Biochemist: The target is the Core-binding (CB) domain-containing protein from Acetobacter.

Target sequence: MAKAVWKKVVPGIYLRGEMQYQVKIARKGRTVVETFDSLAEAQRFRLKTITEIDGGVYVDPFREKETTLLDLLLRYEEEVTPTKKGARQETSVLRMWREQEWSSLPIASISPSHVIEWRNEKVKAGKAPTTVSNAMNTLSAVFS

Starting minibinder: MTKEEKKQEILFILQVIKIWRNFVKYAVKNRDKLNFSDEEVKELKKSYKKFVKEQYKEIKKLLQ

Predicted complex (target, then binder):
């Protein structure tokens, strides 16, 4: 006669009770624990979450309304840019920043490397130092 | 590196420091809206200080 036993079902997924599938992920300094009603949901979540962590785009569900750089850029364009001399030039620079792939990351995920890599790309593409410098000054102002 | 290229690199380093100083000030001021814990704020400040130290060492090398 076999008794019901709590146990690991597949790597990283544990059955608890009759219908509680717990996903546990420890990866790149993050620990993620979530519970699902089905194994299929648990496996889908685990794969998606691992991919997001490895790609540097994972957003903790408890931070549902996390502010992104894009949010800050749009707010700055709405509230500050119209009041300044040279608003058209500044709008063009802000649009360039909004088009960076990393602008949709939460503020907590932004690092100096994003700006440094952007600058290295622009220098390699032959952009004038003053063009690069002006764009960086505008980004600095968005945070002030 | 030419003298002008060194000057441009130093100006670039100073601009990155300024951007990051403003970013850290913004994140600390708005920590509640950004859902930053006390530990995350502490780590952000610590990593900023380390970053600035590393950048000034790089500036010193360029000035030699």
């Amino acid at each position: 006669m076999a008794k019901a036993v709590w146990k690991k079902v597949v790597p990283g997924i544990y059955l608890r009770g009759e219908m509680q599938y717990q996903v546990k992920i420890a990866r790149k300094g993050r620990t993620v624990v979530e519970t699902f009603d089905s194994l299929a949901e648990a496996q889908r979540f685990r794969l998606k979450t691992i991919t997001e962590i490895d790609g540097g785009v994972y957003v903790d569900p408890f931070r549902e309304k996390e502010t992104t750089l894009l949010d800050l850029l749009l707010r700055y364009e709405e509230e500050v840019t119209p009041t300044k001399k040279g608003a058209r030039q500044e709008t063009s620079v802000l649009r360039m920043w909004r088009e960076q792939e990393w602008s949709s990351l939460p503020i907590a995920s932004i690092s100096p490397s994003h700006v440094i890599e952007w600058r290295n790309e622009k220098v390699k593409a032959g952009k004038a130092p003053t063009t690069v410098s002006n764009a960086m000054n505008t980004l600095s102002a968005v945070f002030s | 590196m030419t003298k002008e290229e060194k000057k441009q690199e130093i100006l670039f380093i100073l601009q990155v420091i300024k951007i990051w100083r403003n970013f850290v000030k913004y994140a600390v001021k708005n920590r509640d809206k950004l859902n930053f814990s006390d530990e995350e704020v502490k780590e952000l400040k610590k990593s900023y200080k380390k970053f600035v130290k590393e950048q000034y060492k790089e500036i010193k090398k360029l000035l030699q």

Structural biologist: All structures and binding effects here come from computer prediction, not from experiment.

Biochemist: The first design changes the binder from N to Y at position 35 and F to S at position 51. What happens?

Structural biologist: Loop residue N35 contacts target R63, and F51, in helix 2, rests against target P112. The pair is predicted to weaken binding. Y35 keeps a backbone hydrogen bond to R63 and adds target F62, but little S51 hardly reaches P112, possibly leaving it exposed. The starting sequence remains the working design.

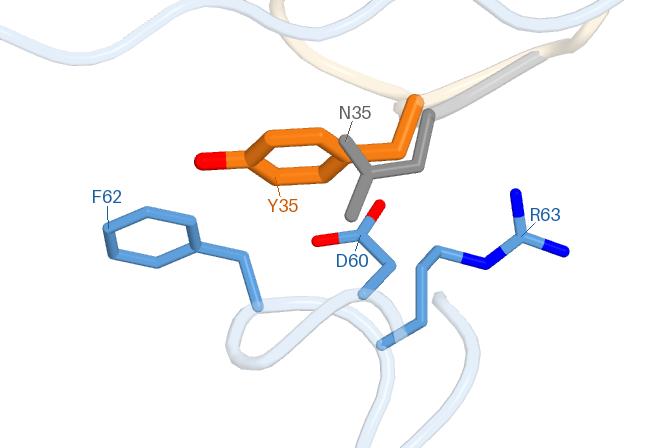
N to Y at position 35 near target F62 and R63, with the old side chain gray, the new one orange and target residues blue. These views use one predicted model apiece and draw its polar contacts as dashes; a bond that most other predictions lack is treated as absent in the text.

Biochemist: What about Q to I at position 15 with F to L at 23, both in helix 1?

Structural biologist: Q15 hydrogen-bonds to target S133 and N137, while F23 touches target I107, I110 and F143. This is expected to be a stronger binder and becomes the working design. I15 lies against target S133, M136 and N137, and L23 retains I107 and F143. Nonpolar packing may outweigh the lost hydrogen bonds, though either replacement could be responsible.

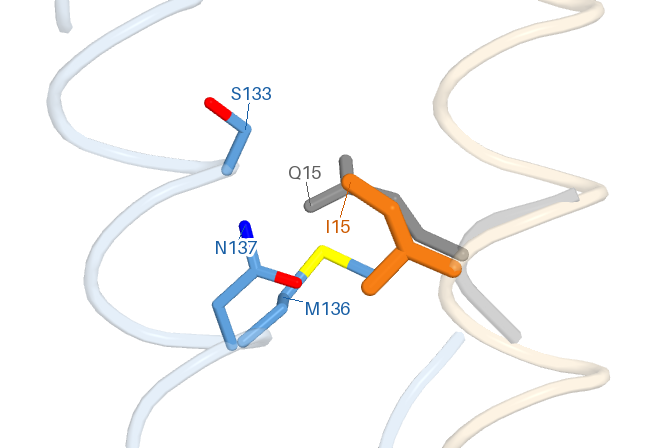
Q to I at position 15, beside target S133, M136 and N137.

Biochemist: And I to N at position 15 with K to E at 18?

Structural biologist: I15 covers that patch around target M136, and neighboring K18 hydrogen-bonds to target N137. The replacements are predicted to destabilize the complex greatly and are dropped. The binder shifts, N15 keeps only M136, and E18 merely grazes target S140. Losing both a hydrophobic contact and a hydrogen-bond donor probably loosens the helix's hold.

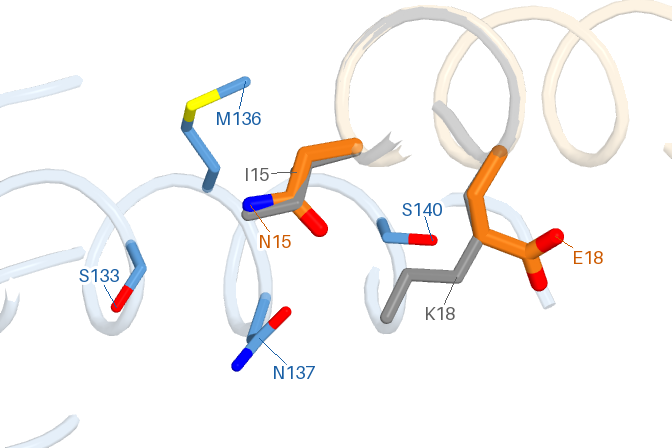
I to N at position 15 and K to E at 18, with target S133, M136, N137 and S140.

Biochemist: How about Y to F at position 26 and N to Q at 35?

Structural biologist: Y26, in helix 1, meets target L72 and F143; N35 now only brushes target K65. Predicted affinity is essentially unchanged, so the working design stays. F26 keeps the same partners, suggesting the hydroxyl is dispensable. Q35 makes a backbone hydrogen bond to target R63 without evident benefit.

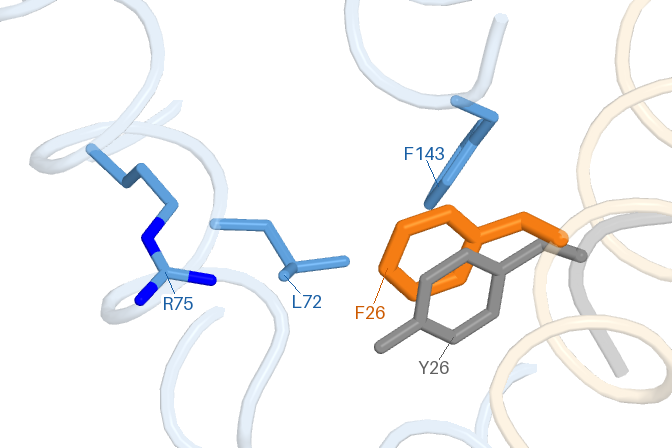
Y to F at position 26, near target L72, R75 and F143.

Biochemist: What does F to L at position 36 do alone?

Structural biologist: F36 sits in the loop, against target A108. The replacement is expected to enhance affinity and joins the working design. L36 makes only slight contact with A108, so the contacts don't explain the gain.

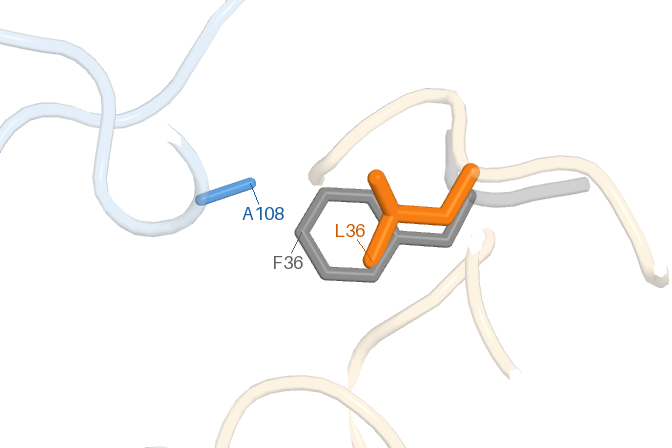
F to L at position 36, beside target A108.

Biochemist: Next is F to D at position 12 with E to G at 43.

Structural biologist: F12, in helix 1, leans on target R119; E43, in helix 2, has no consistent partner. Binding is predicted to stay about level, and neither is kept. D12 forms a salt bridge with R119 and a hydrogen bond to target S133, perhaps compensating for the missing ring. G43 makes no stable contact.

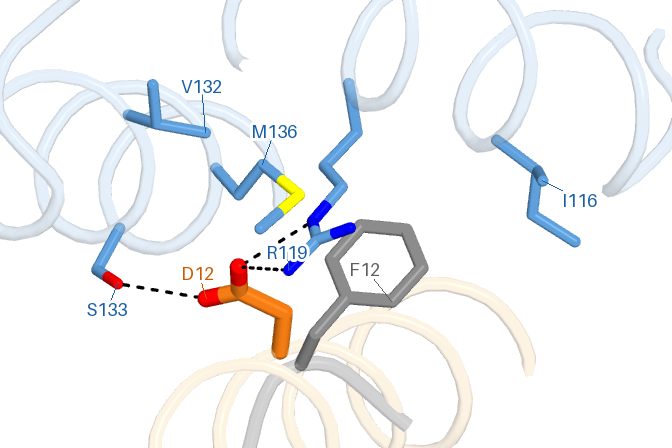
F to D at position 12, with target R119, S133 and M136.

Biochemist: And F to T at position 12 with L to V at 34?

Structural biologist: F12 adjoins target R119, while L34, at the end of helix 1, spans target T67 and I107. A weaker binder is expected, so both are discarded. T12 hydrogen-bonds to R119, but V34 loses T67, plausibly because valine is too short.

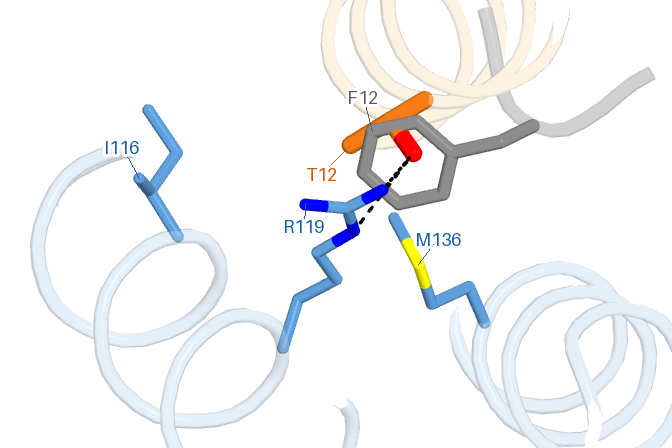
F to T at position 12, near target I116, R119 and M136.

Biochemist: What if those positions go from F to Y at 12 and L to M at 34?

Structural biologist: Again the original partners are target R119 for F12, and target T67 and I107 for L34. Affinity is expected to hold roughly steady, and the working design stands. Y12 extends to target V123, V132 and M136, while M34 keeps only I107. A gain might offset a loss, or both may be neutral.

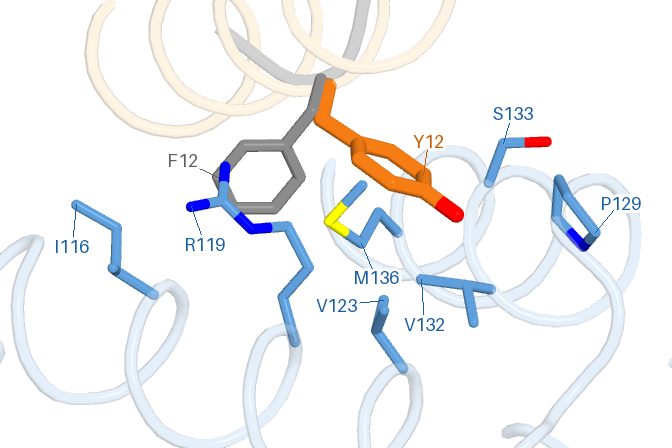
F to Y at position 12, among target R119, V123, V132 and M136.

Biochemist: Then F to M at position 12 with N to Q at 22?

Structural biologist: F12 touches target R119. N22, midway along helix 1, hydrogen-bonds to target S140, including its backbone, and touches target F143. This combination is expected to reduce affinity and is set aside. M12 still meets R119, but Q22 loses the hydrogen bonds, suggesting that the longer amide is poorly positioned.

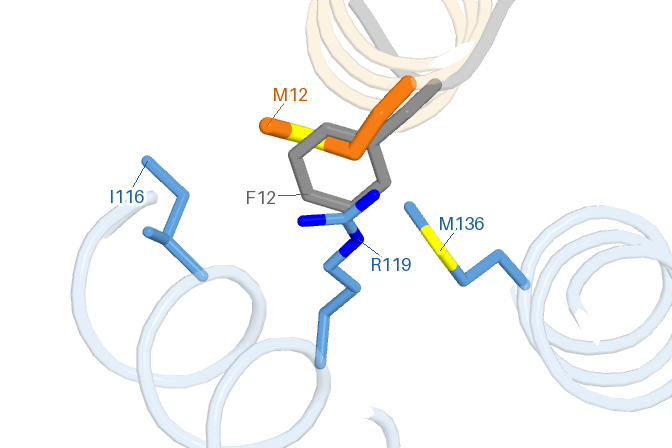
F to M at position 12, with target I116, R119 and M136.

Biochemist: How does Q to M at position 8 fare with L to F at 34?

Structural biologist: Q8, early in helix 1, contacts target P129, and L34 contacts target T67 and I107. The prediction is a much weaker binder, so neither carries forward. Both new residues keep the same partners, leaving the drop unexplained by contacts, although a rigid ring might fit poorly at 34.

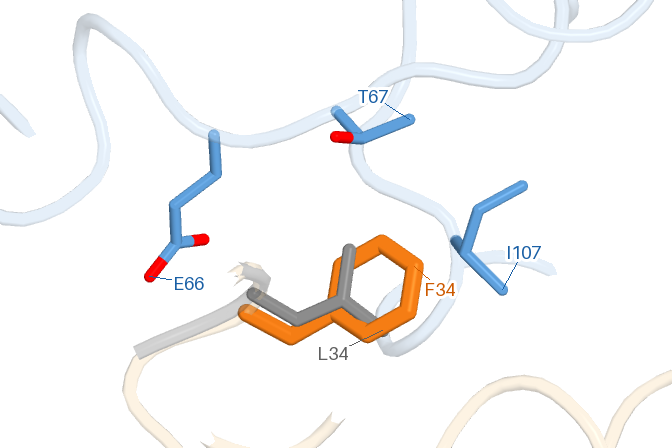
L to F at position 34, near target E66, T67 and I107.

Biochemist: And L to I at position 23, also with L to F at 34?

Structural biologist: L23 nestles among target I107, I110 and F143, with L34 against target T67 and I107. This is predicted to weaken binding sharply and is also rejected. Binder I23 retains only F143, perhaps because it branches closer to the backbone. F34 keeps its partners, but sharing in both large drops makes it suspect.

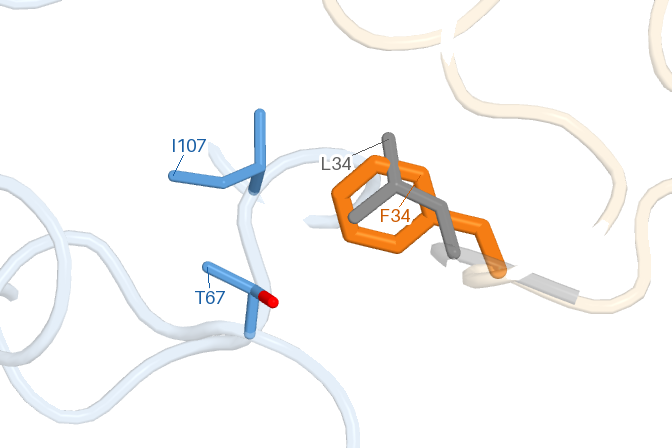
L to F at position 34, beside target T67 and I107.

Biochemist: What about K to V at position 18 and I to L at 19?

Structural biologist: K18 hydrogen-bonds to target N137; I19, in helix 1, fits among target M136, L139, S140 and F143. Together the replacements are predicted to destabilize the complex, and the working design is retained. V18 cannot make that hydrogen bond, and L19 gains target V115 but loses M136 and F143. Either loss could matter.

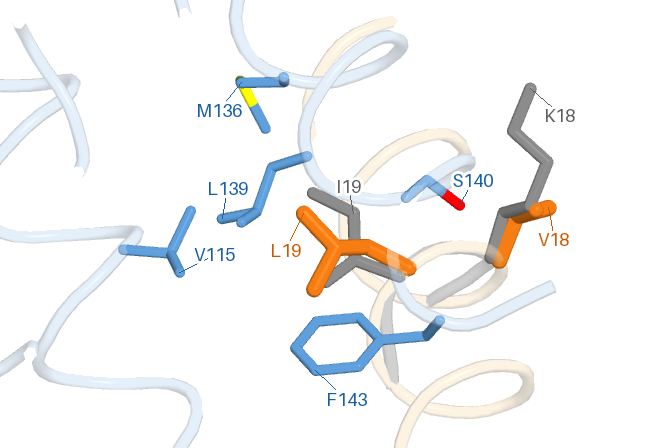
I to L at position 19 and K to V at 18, with target V115, M136, L139, S140 and F143.

Biochemist: Now F to I at position 12 with L to W at 23?

Structural biologist: F12 meets target R119, and L23 meets target I107, I110 and F143. Expected affinity falls steeply, so neither is adopted. I12 adds target S133 and M136. W23 hydrogen-bonds to the I107 backbone and reaches target A108 but loses I110; it may be too bulky for this hydrophobic site.

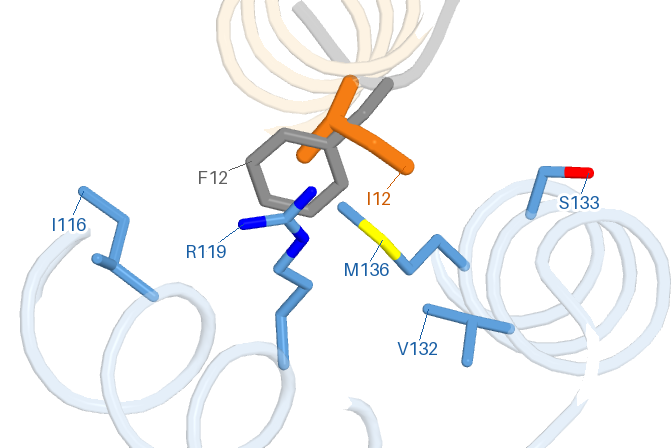
F to I at position 12, near target R119, S133 and M136.

Biochemist: And F to M at position 12 with L back to F at 36?

Structural biologist: F12 lies along target R119, and L36 skims target A108. The design is expected to be a weaker binder and goes no further. M12 spreads to target V123, P129, V132 and M136, and F36 presses on A108, yet binder L23 and L34 lose target I110 and I107, respectively. The ring at 36 may disturb nearby packing, consistent with the earlier gain from leucine.

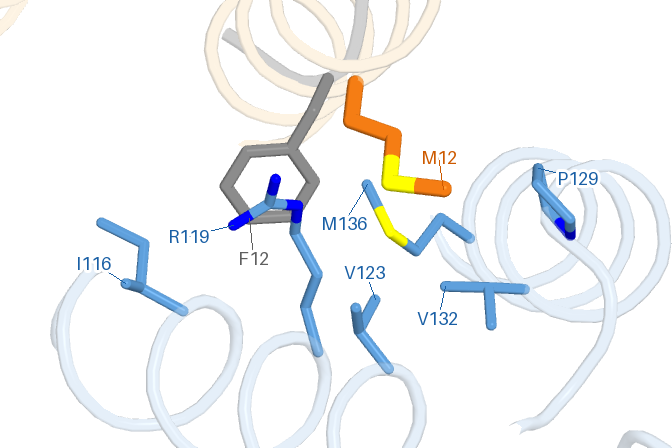
F to M at position 12, among target R119, V123, P129, V132 and M136.

Biochemist: What follows from W to M at position 20 and K to E at 46?

Structural biologist: W20, in helix 1, covers target I110, S111 and P112; K46, in helix 2, has no lasting target contact. The pair is predicted to strengthen binding and becomes the working design. M20 keeps S111 and P112, and binder I19 gains target V115. Slimmer methionine may let the helix settle, though E46 could contribute without steady contact.

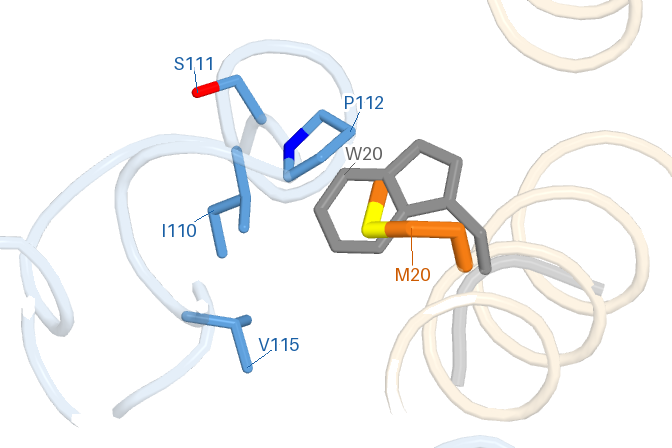
W to M at position 20, with target I110, S111, P112 and V115.

Biochemist: And L to H at position 34 by itself?

Structural biologist: L34 bridges target T67 and I107. Histidine is expected to reduce affinity, so leucine stays. H34 hydrogen-bonds to T67 but loses I107, suggesting that this polar bond cannot replace leucine's hydrophobic fit.

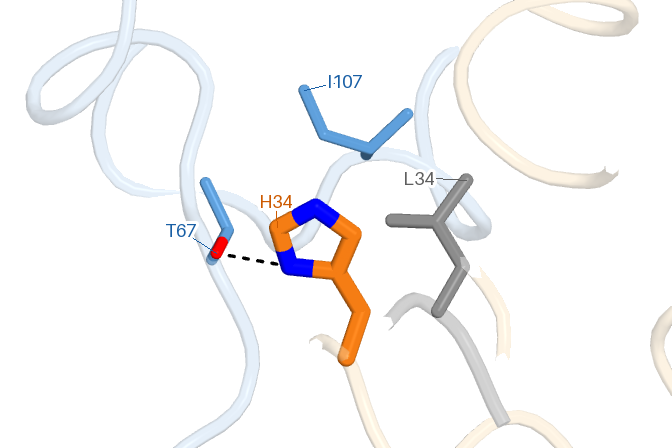
L to H at position 34, beside target T67 and I107.

Biochemist: Which design comes out best overall?

Structural biologist: The one carrying I15, M20, L23, L36 and E46. It is expected to be a far stronger binder than the start, with a confidently modelled interface.

Its sequence: MTKEEKKQEILFILIVIKIMRNLVKYAVKNRDKLNLSDEEVKELKESYKKFVKEQYKEIKKLLQ

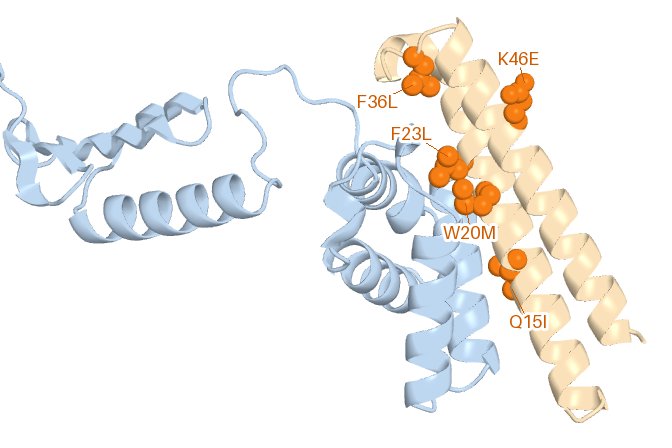
The whole final complex, with the target pale blue, the binder pale orange and side chains that differ from the start as orange spheres.

Biochemist: So what does this target want from a binder?

Structural biologist: The predictions favor a helix presenting medium-sized hydrophobic side chains: I15 against target M136, I19 by target L139 and F143, M20 over target P112, L23 among target I107, I110 and F143, and L34 across target T67 and I107. Leucine also beats phenylalanine at loop position 36.

Alongside these, they favor keeping K18 and N22 for hydrogen bonds to target N137 and S140. Binder E9 pairs with target R119, and rings at 26 and 51 cover target L72 and P112. Position 12 appears more tolerant, accommodating F, Y or D beside R119.

They argue against histidine at 34 and, less certainly because these came in pairs, against phenylalanine or valine at 34, tryptophan or isoleucine at 23, asparagine at 15, glutamine at 22 and serine at 51. Side-chain fit seems to matter more than extra bulk or added contacts.